# Designing a minibinder against the YcgR PilZ domain

The target is the PilZ domain of the *Escherichia coli* flagellar brake protein YcgR.

Target sequence: QRRRYFRISAPLHPPYFCQTKLADNSTLRFRLYDLSLGGMGALLETAKPAELQEGMRFAQIEVNMGQWGVFHFDAQLISISERKVIDGKNETITTPRLSFRFLNVSPTVERQLQRIIFS

Starting binder: MSPREARRELRRRFRRILRRMRRAETPEEADRLVDEFERVIEEFARRWGDDGEIQAMALQGMFFYLRLLRAFRARHQ

All structures and binding effects described here are computed predictions, not measurements.

1. Swap in A56F and the binder ends up far weaker in prediction than the starting sequence, our first working design. Its Ala56 rests against the target's Trp68, and with phenylalanine there, no reliable binding pose emerges. The ring probably needs more room than this spot offers.

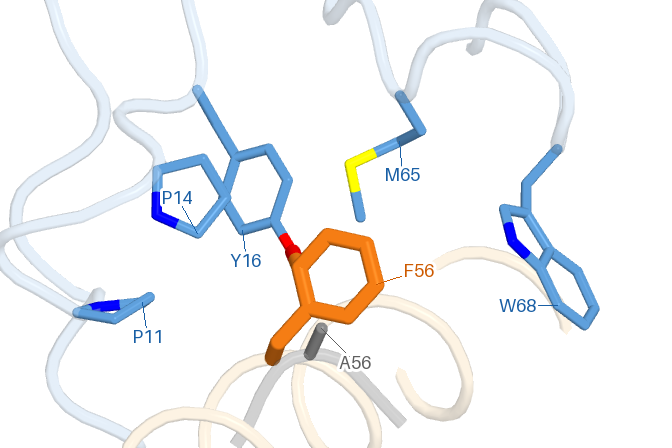
A56F near target Tyr16, Met65 and Trp68, with the old side chain gray, the new one orange and target residues blue. Here and below, any dashes link polar atoms that lie close in one sampled model; the discussion ignores those that don't recur across predictions.

2. After L69W, predicted affinity is about level with the working design. The binder's Leu69 only grazes target Leu37, while tryptophan lies against Arg2, Tyr5 and Leu37. Binder Gln55 meanwhile loses its contacts, which may offset the gain. Leucine stays.

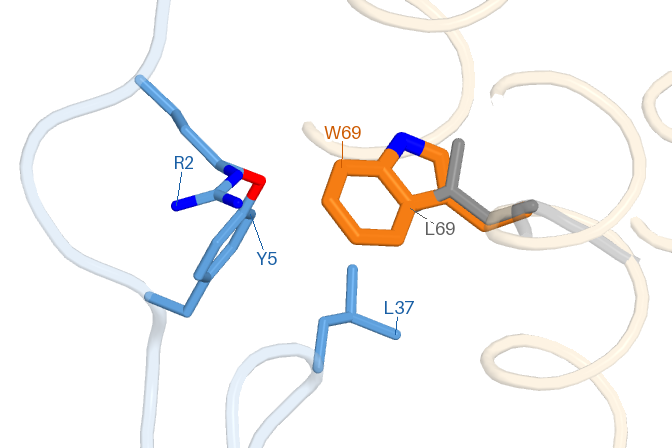
L69W with target Arg2, Tyr5 and Leu37.

3. The R19W, M62E and R70M variant versus the working design: the variant is predicted to bind far more weakly, with no convincing pose. The binder's Met62 had nestled among target Ile8, Leu35, Ser36 and Leu37, a largely oily patch where burying a charge should be costly. Removing binder Arg70's hydrogen bonds to the target backbone may also hurt, while Arg19 had made little contact.

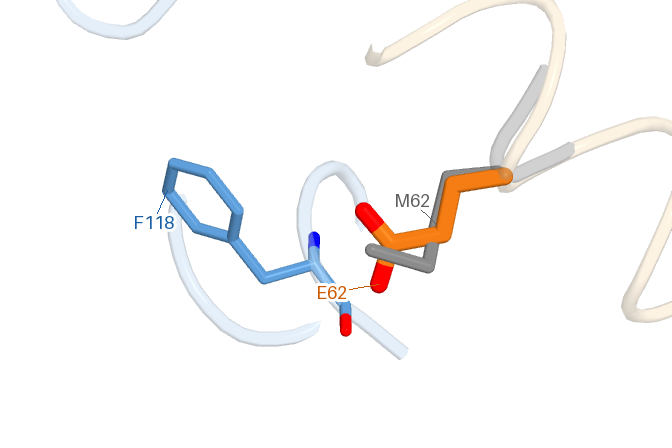
M62E with target Phe118, the old binder overlaid on the new pose.

4. Swap in M57W and predicted binding weakens. Both side chains lean on target Trp68, so the larger ring finds no new partner. Elsewhere, salt bridges to target Arg4 appear and a hydrogen bond to the Phe6 backbone disappears, leaving no clear explanation.

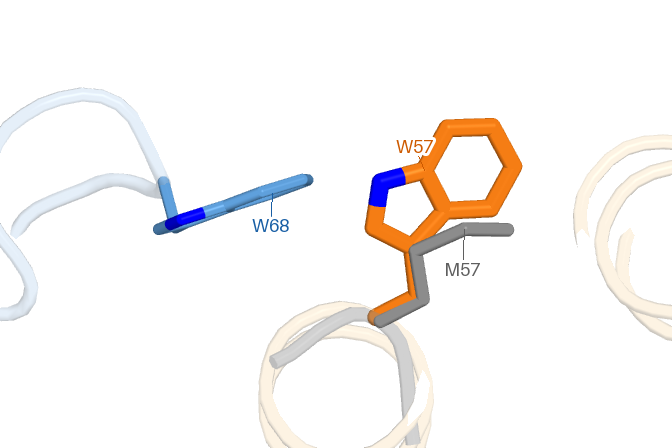
M57W beside target Trp68.

5. After A56W, the binder shows a large loss in predicted affinity. As with phenylalanine, replacing the methyl group beside target Trp68 with a ring leaves no dependable pose, suggesting that this position needs to stay small.

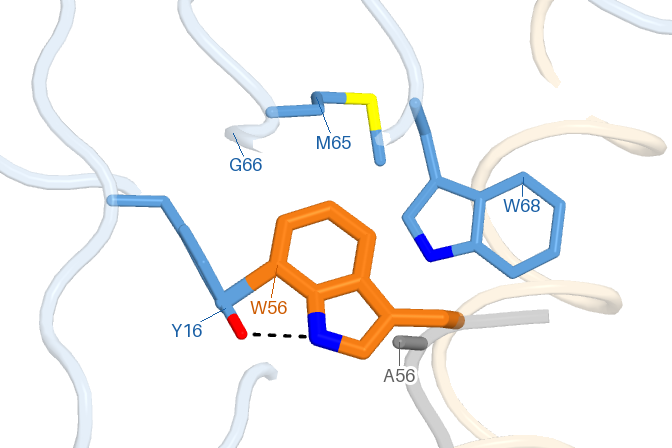
A56W with target Tyr16, Met65, Gly66 and Trp68.

6. So, Q55V, A56V and L59T versus the working design: modelled binding is far weaker, and the pose moves. The binder's Leu59 had touched target Ile8, Ala10, Tyr16, Leu35 and Met65, but the smaller, polar threonine reaches only Pro11 and Tyr16. Binder Val55 loses glutamine's hydrogen bond to the target's Ser9 backbone, and Val56 leaves Trp68 for Pro11. All three new residues also suit helices less well, so the blame may be shared.

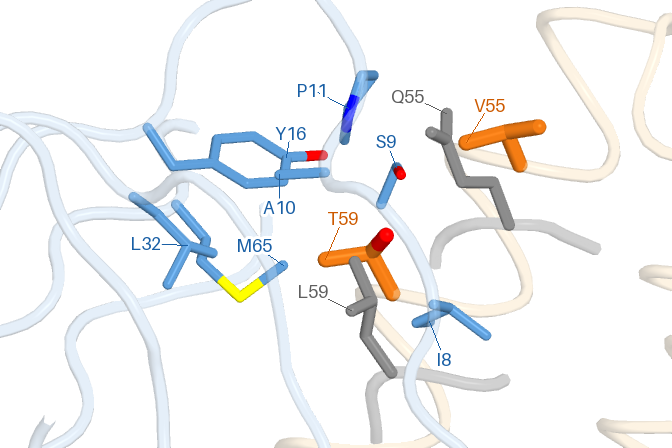
L59T and Q55V with target Ile8, Ser9, Pro11, Tyr16 and Met65.

7. Swap in E38F, Q60E and M62Y and the binder comes out far weaker in prediction, without a trustworthy pose. Phenylalanine cannot keep binder Glu38's salt bridge to target Arg3, Glu60 brings charge to a position beside target Trp68, and Tyr62 may crowd methionine's niche. Any of these could be responsible.

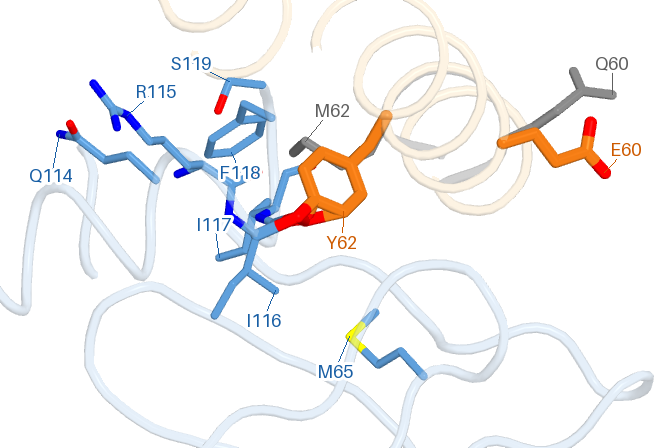
M62Y and Q60E with target Met65 and Gln114 through Ser119, the old binder overlaid on the new pose.

8. After E53V, Q60Y and R67Y, predicted affinity falls. Binder Val53 still meets target Trp68, Tyr60 extends to Phe71, Leu113 and Ile116, and Tyr67 keeps arginine's hydrogen bond to the target's His72 backbone. However, hydrogen bonds to the target backbone at Phe6 and Ser9 vanish, so the rings may gain contact on one side at the other's expense.

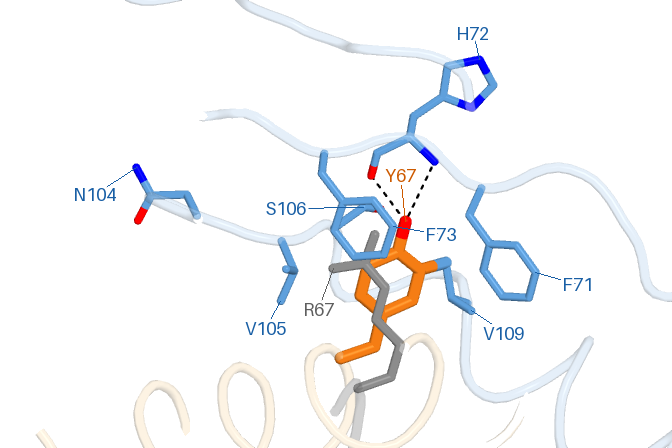
R67Y with target Phe71, His72, Phe73, Val105 and Val109.

9. The E53I and F64M variant versus the working design: the variant is predicted to bind far more tightly. Binder Ile53 offers target Trp68 a nonpolar neighbor in place of a charged one. Binder Met64 keeps target Phe71 but gives up phenylalanine's contacts with Leu113, Ile116 and Ile117, and binder Arg73 gains a hydrogen bond to Asn104. Better hydrophobic matching or a more flexible fit could be the reason. Both replacements enter the working design.

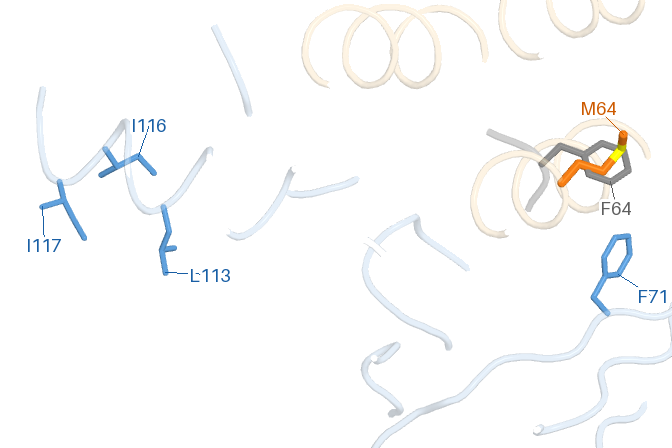
F64M with target Phe71, Leu113, Ile116 and Ile117.

10. Swap in E38D and predicted binding ends up slightly stronger. Aspartate lets go of target Leu37 but keeps the Tyr5 contact and the hydrogen bond to Phe6's backbone. The shorter side chain may let this loop settle closer, since binder Val34 and Arg46 now touch it too. E38D is carried forward.

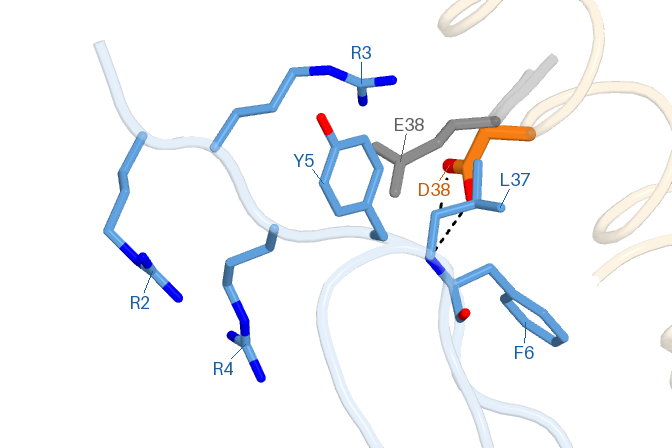
E38D with target Arg3, Tyr5, Phe6 and Leu37.

11. After E42M and Q55E, the binder shows a loss in computed affinity. Its Met42 lies against target Phe6, just as glutamate did. Its Glu55 stays beside target Pro11 but loses the hydrogen bond to Ser9's backbone, plausibly because glutamate lacks glutamine's donor group. Neither replacement is kept.

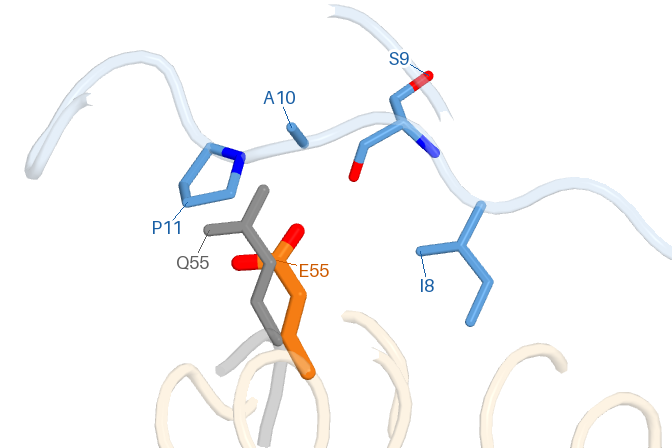
Q55E with target Ile8, Ser9, Ala10 and Pro11.

12. So, D35E versus the working design: they are predicted to bind about equally. The longer acid trades a salt bridge with target Arg3 for one with Arg2, apparently an even exchange along this arginine-rich stretch. The binder keeps Asp35.

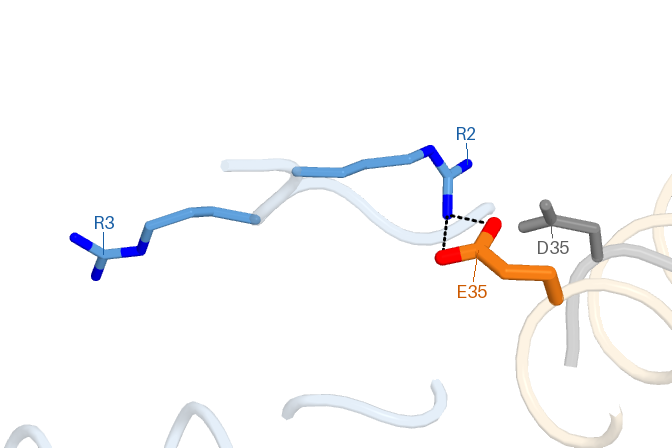
D35E with target Arg2 and Arg3.

13. Swap in Q60H and R70A and the binder is expected to be far weaker. Histidine preserves the hydrogen bond to target Trp68's backbone while trading Met65 for Phe71. Alanine removes binder Arg70's salt bridge to target Asp74, a likely cost, although the two effects cannot be separated.

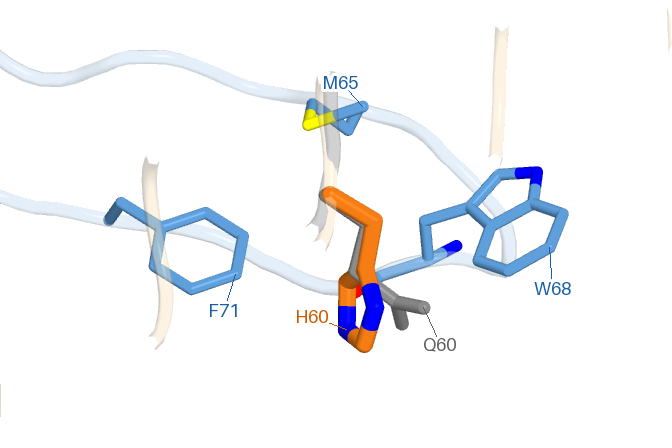
Q60H with target Met65, Trp68 and Phe71.

14. After R46S and Q60W, predicted affinity drops sharply. Serine hardly reaches target Phe6, where arginine had rested. Tryptophan abandons glutamine's hold on target Met65 and Trp68 for Phe71, Leu113, Ile117 and Phe118. The binder shifts, perhaps to accommodate the ring, and its Leu59, Phe63 and Met64 each lose some contact.

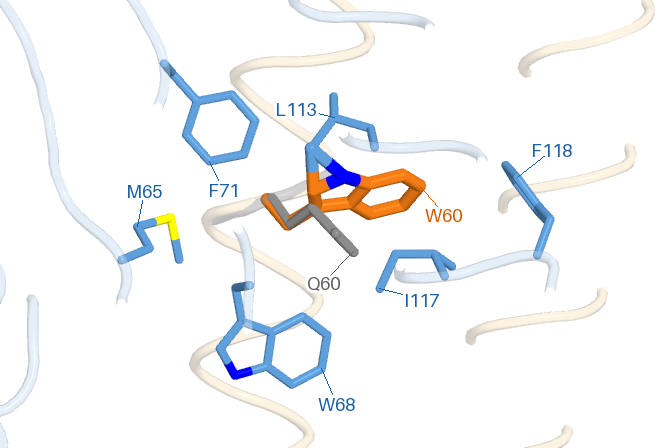
Q60W with target Met65, Trp68, Phe71, Leu113, Ile117 and Phe118, the old binder overlaid on the new pose.

15. The I41Y variant versus the working design: modelled binding is far weaker. Tyrosine presses against target Phe6 and Ile8, which isoleucine only brushed. That bulk seems to disturb the surrounding fit: binder Asp35 loses its salt bridge to target Arg3, and binder Asp31 approaches the similarly charged target Glu110.

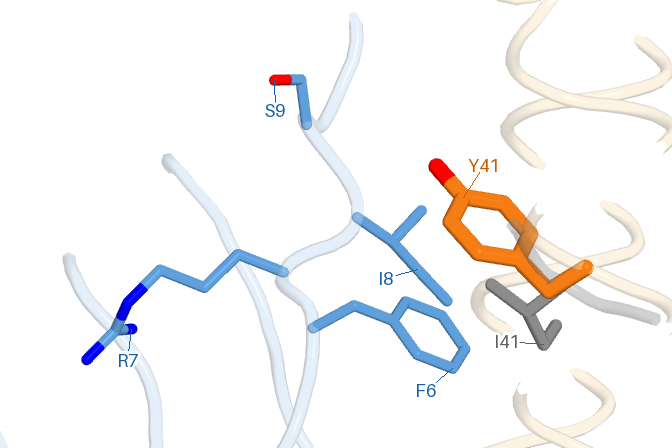
I41Y with target Phe6, Arg7, Ile8 and Ser9, the old binder overlaid on the new pose.

16. Swap in E42Y and R46E and predicted binding ends up weaker. Binder Tyr42 maintains contact with target Phe6, but Glu46 loses arginine's contact with that residue. This loss may outweigh gains elsewhere, including a salt bridge from binder Glu28 to target Arg111.

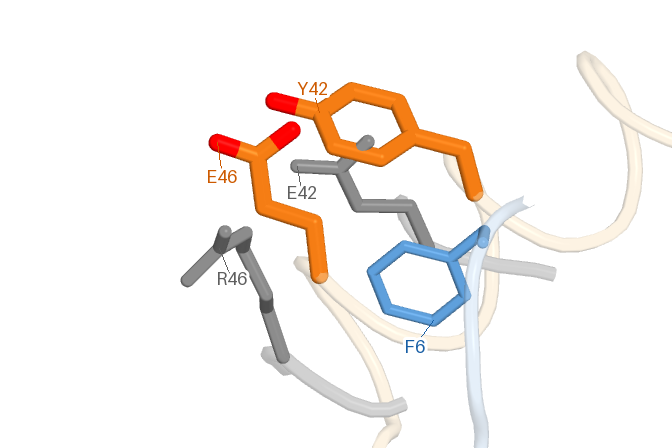
E42Y and R46E beside target Phe6.

17. After L18F, Q55R and M62I, the binder shows a gain in predicted affinity. Its position 18 has no lasting target contact before or after, and Arg55 gives up the hydrogen bond to target Ser9. Binder Ile62 releases target Ile8 but retains Leu35, Ser36 and Leu37, while binder Pro27 and Tyr65 pick up target Pro107 and Leu37, respectively. Isoleucine may fit the oily patch well, but the contacts do not single out a cause. All three replacements are kept.

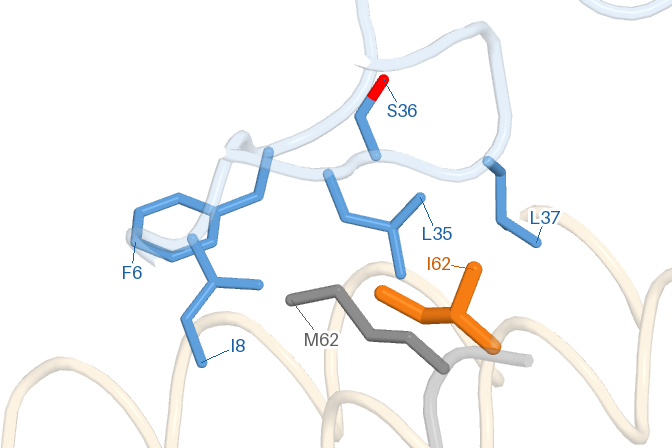
M62I with target Phe6, Ile8, Leu35, Ser36 and Leu37.

The best design overall carries L18F, E38D, E53I, Q55R, M62I and F64M, and is predicted to bind far more tightly than the start.

Final binder: MSPREARRELRRRFRRIFRRMRRAETPEEADRLVDEFDRVIEEFARRWGDDGIIRAMALQGIFMYLRLLRAFRARHQ

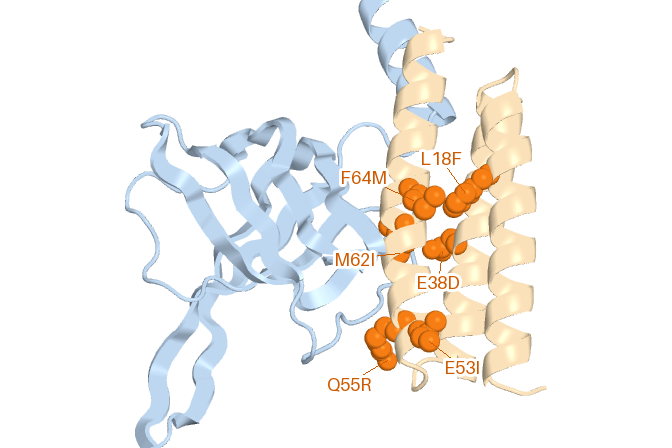
The final complex, with the target pale blue, the binder pale orange and side chains that differ from the start as orange spheres.

The predictions favor a hydrophobic face on the binder's third helix. Its Leu59, Ile62 and Phe63 cover the target surface around Leu35, Leu37, Met65 and Phe73. Binder Ile53, a small Ala56 and Met57 surround target Trp68, and binder Met64 meets Phe71. Ile53 and Met64 are supported as a pair, and Ile62 as part of a trio.

Polar contacts frame that face. The favored designs keep binder Gln60 bonded to the target's Trp68 backbone and binder Arg70 paired with Asp74. On the second helix, a short acid at position 38 holds the target's Phe6 backbone, while binder Glu28, Asp31 and Asp35 meet target arginines.

The predictions argue against large rings at binder positions 41, 56 and 57. Less certainly, because these replacements came in groups, they disfavor shrinking Leu59, putting glutamate or tyrosine at 62, and replacing Arg46, Gln60 or Arg70. On this target, a side chain that preserves its neighbors' fit tends to fare better in prediction than one that simply touches more.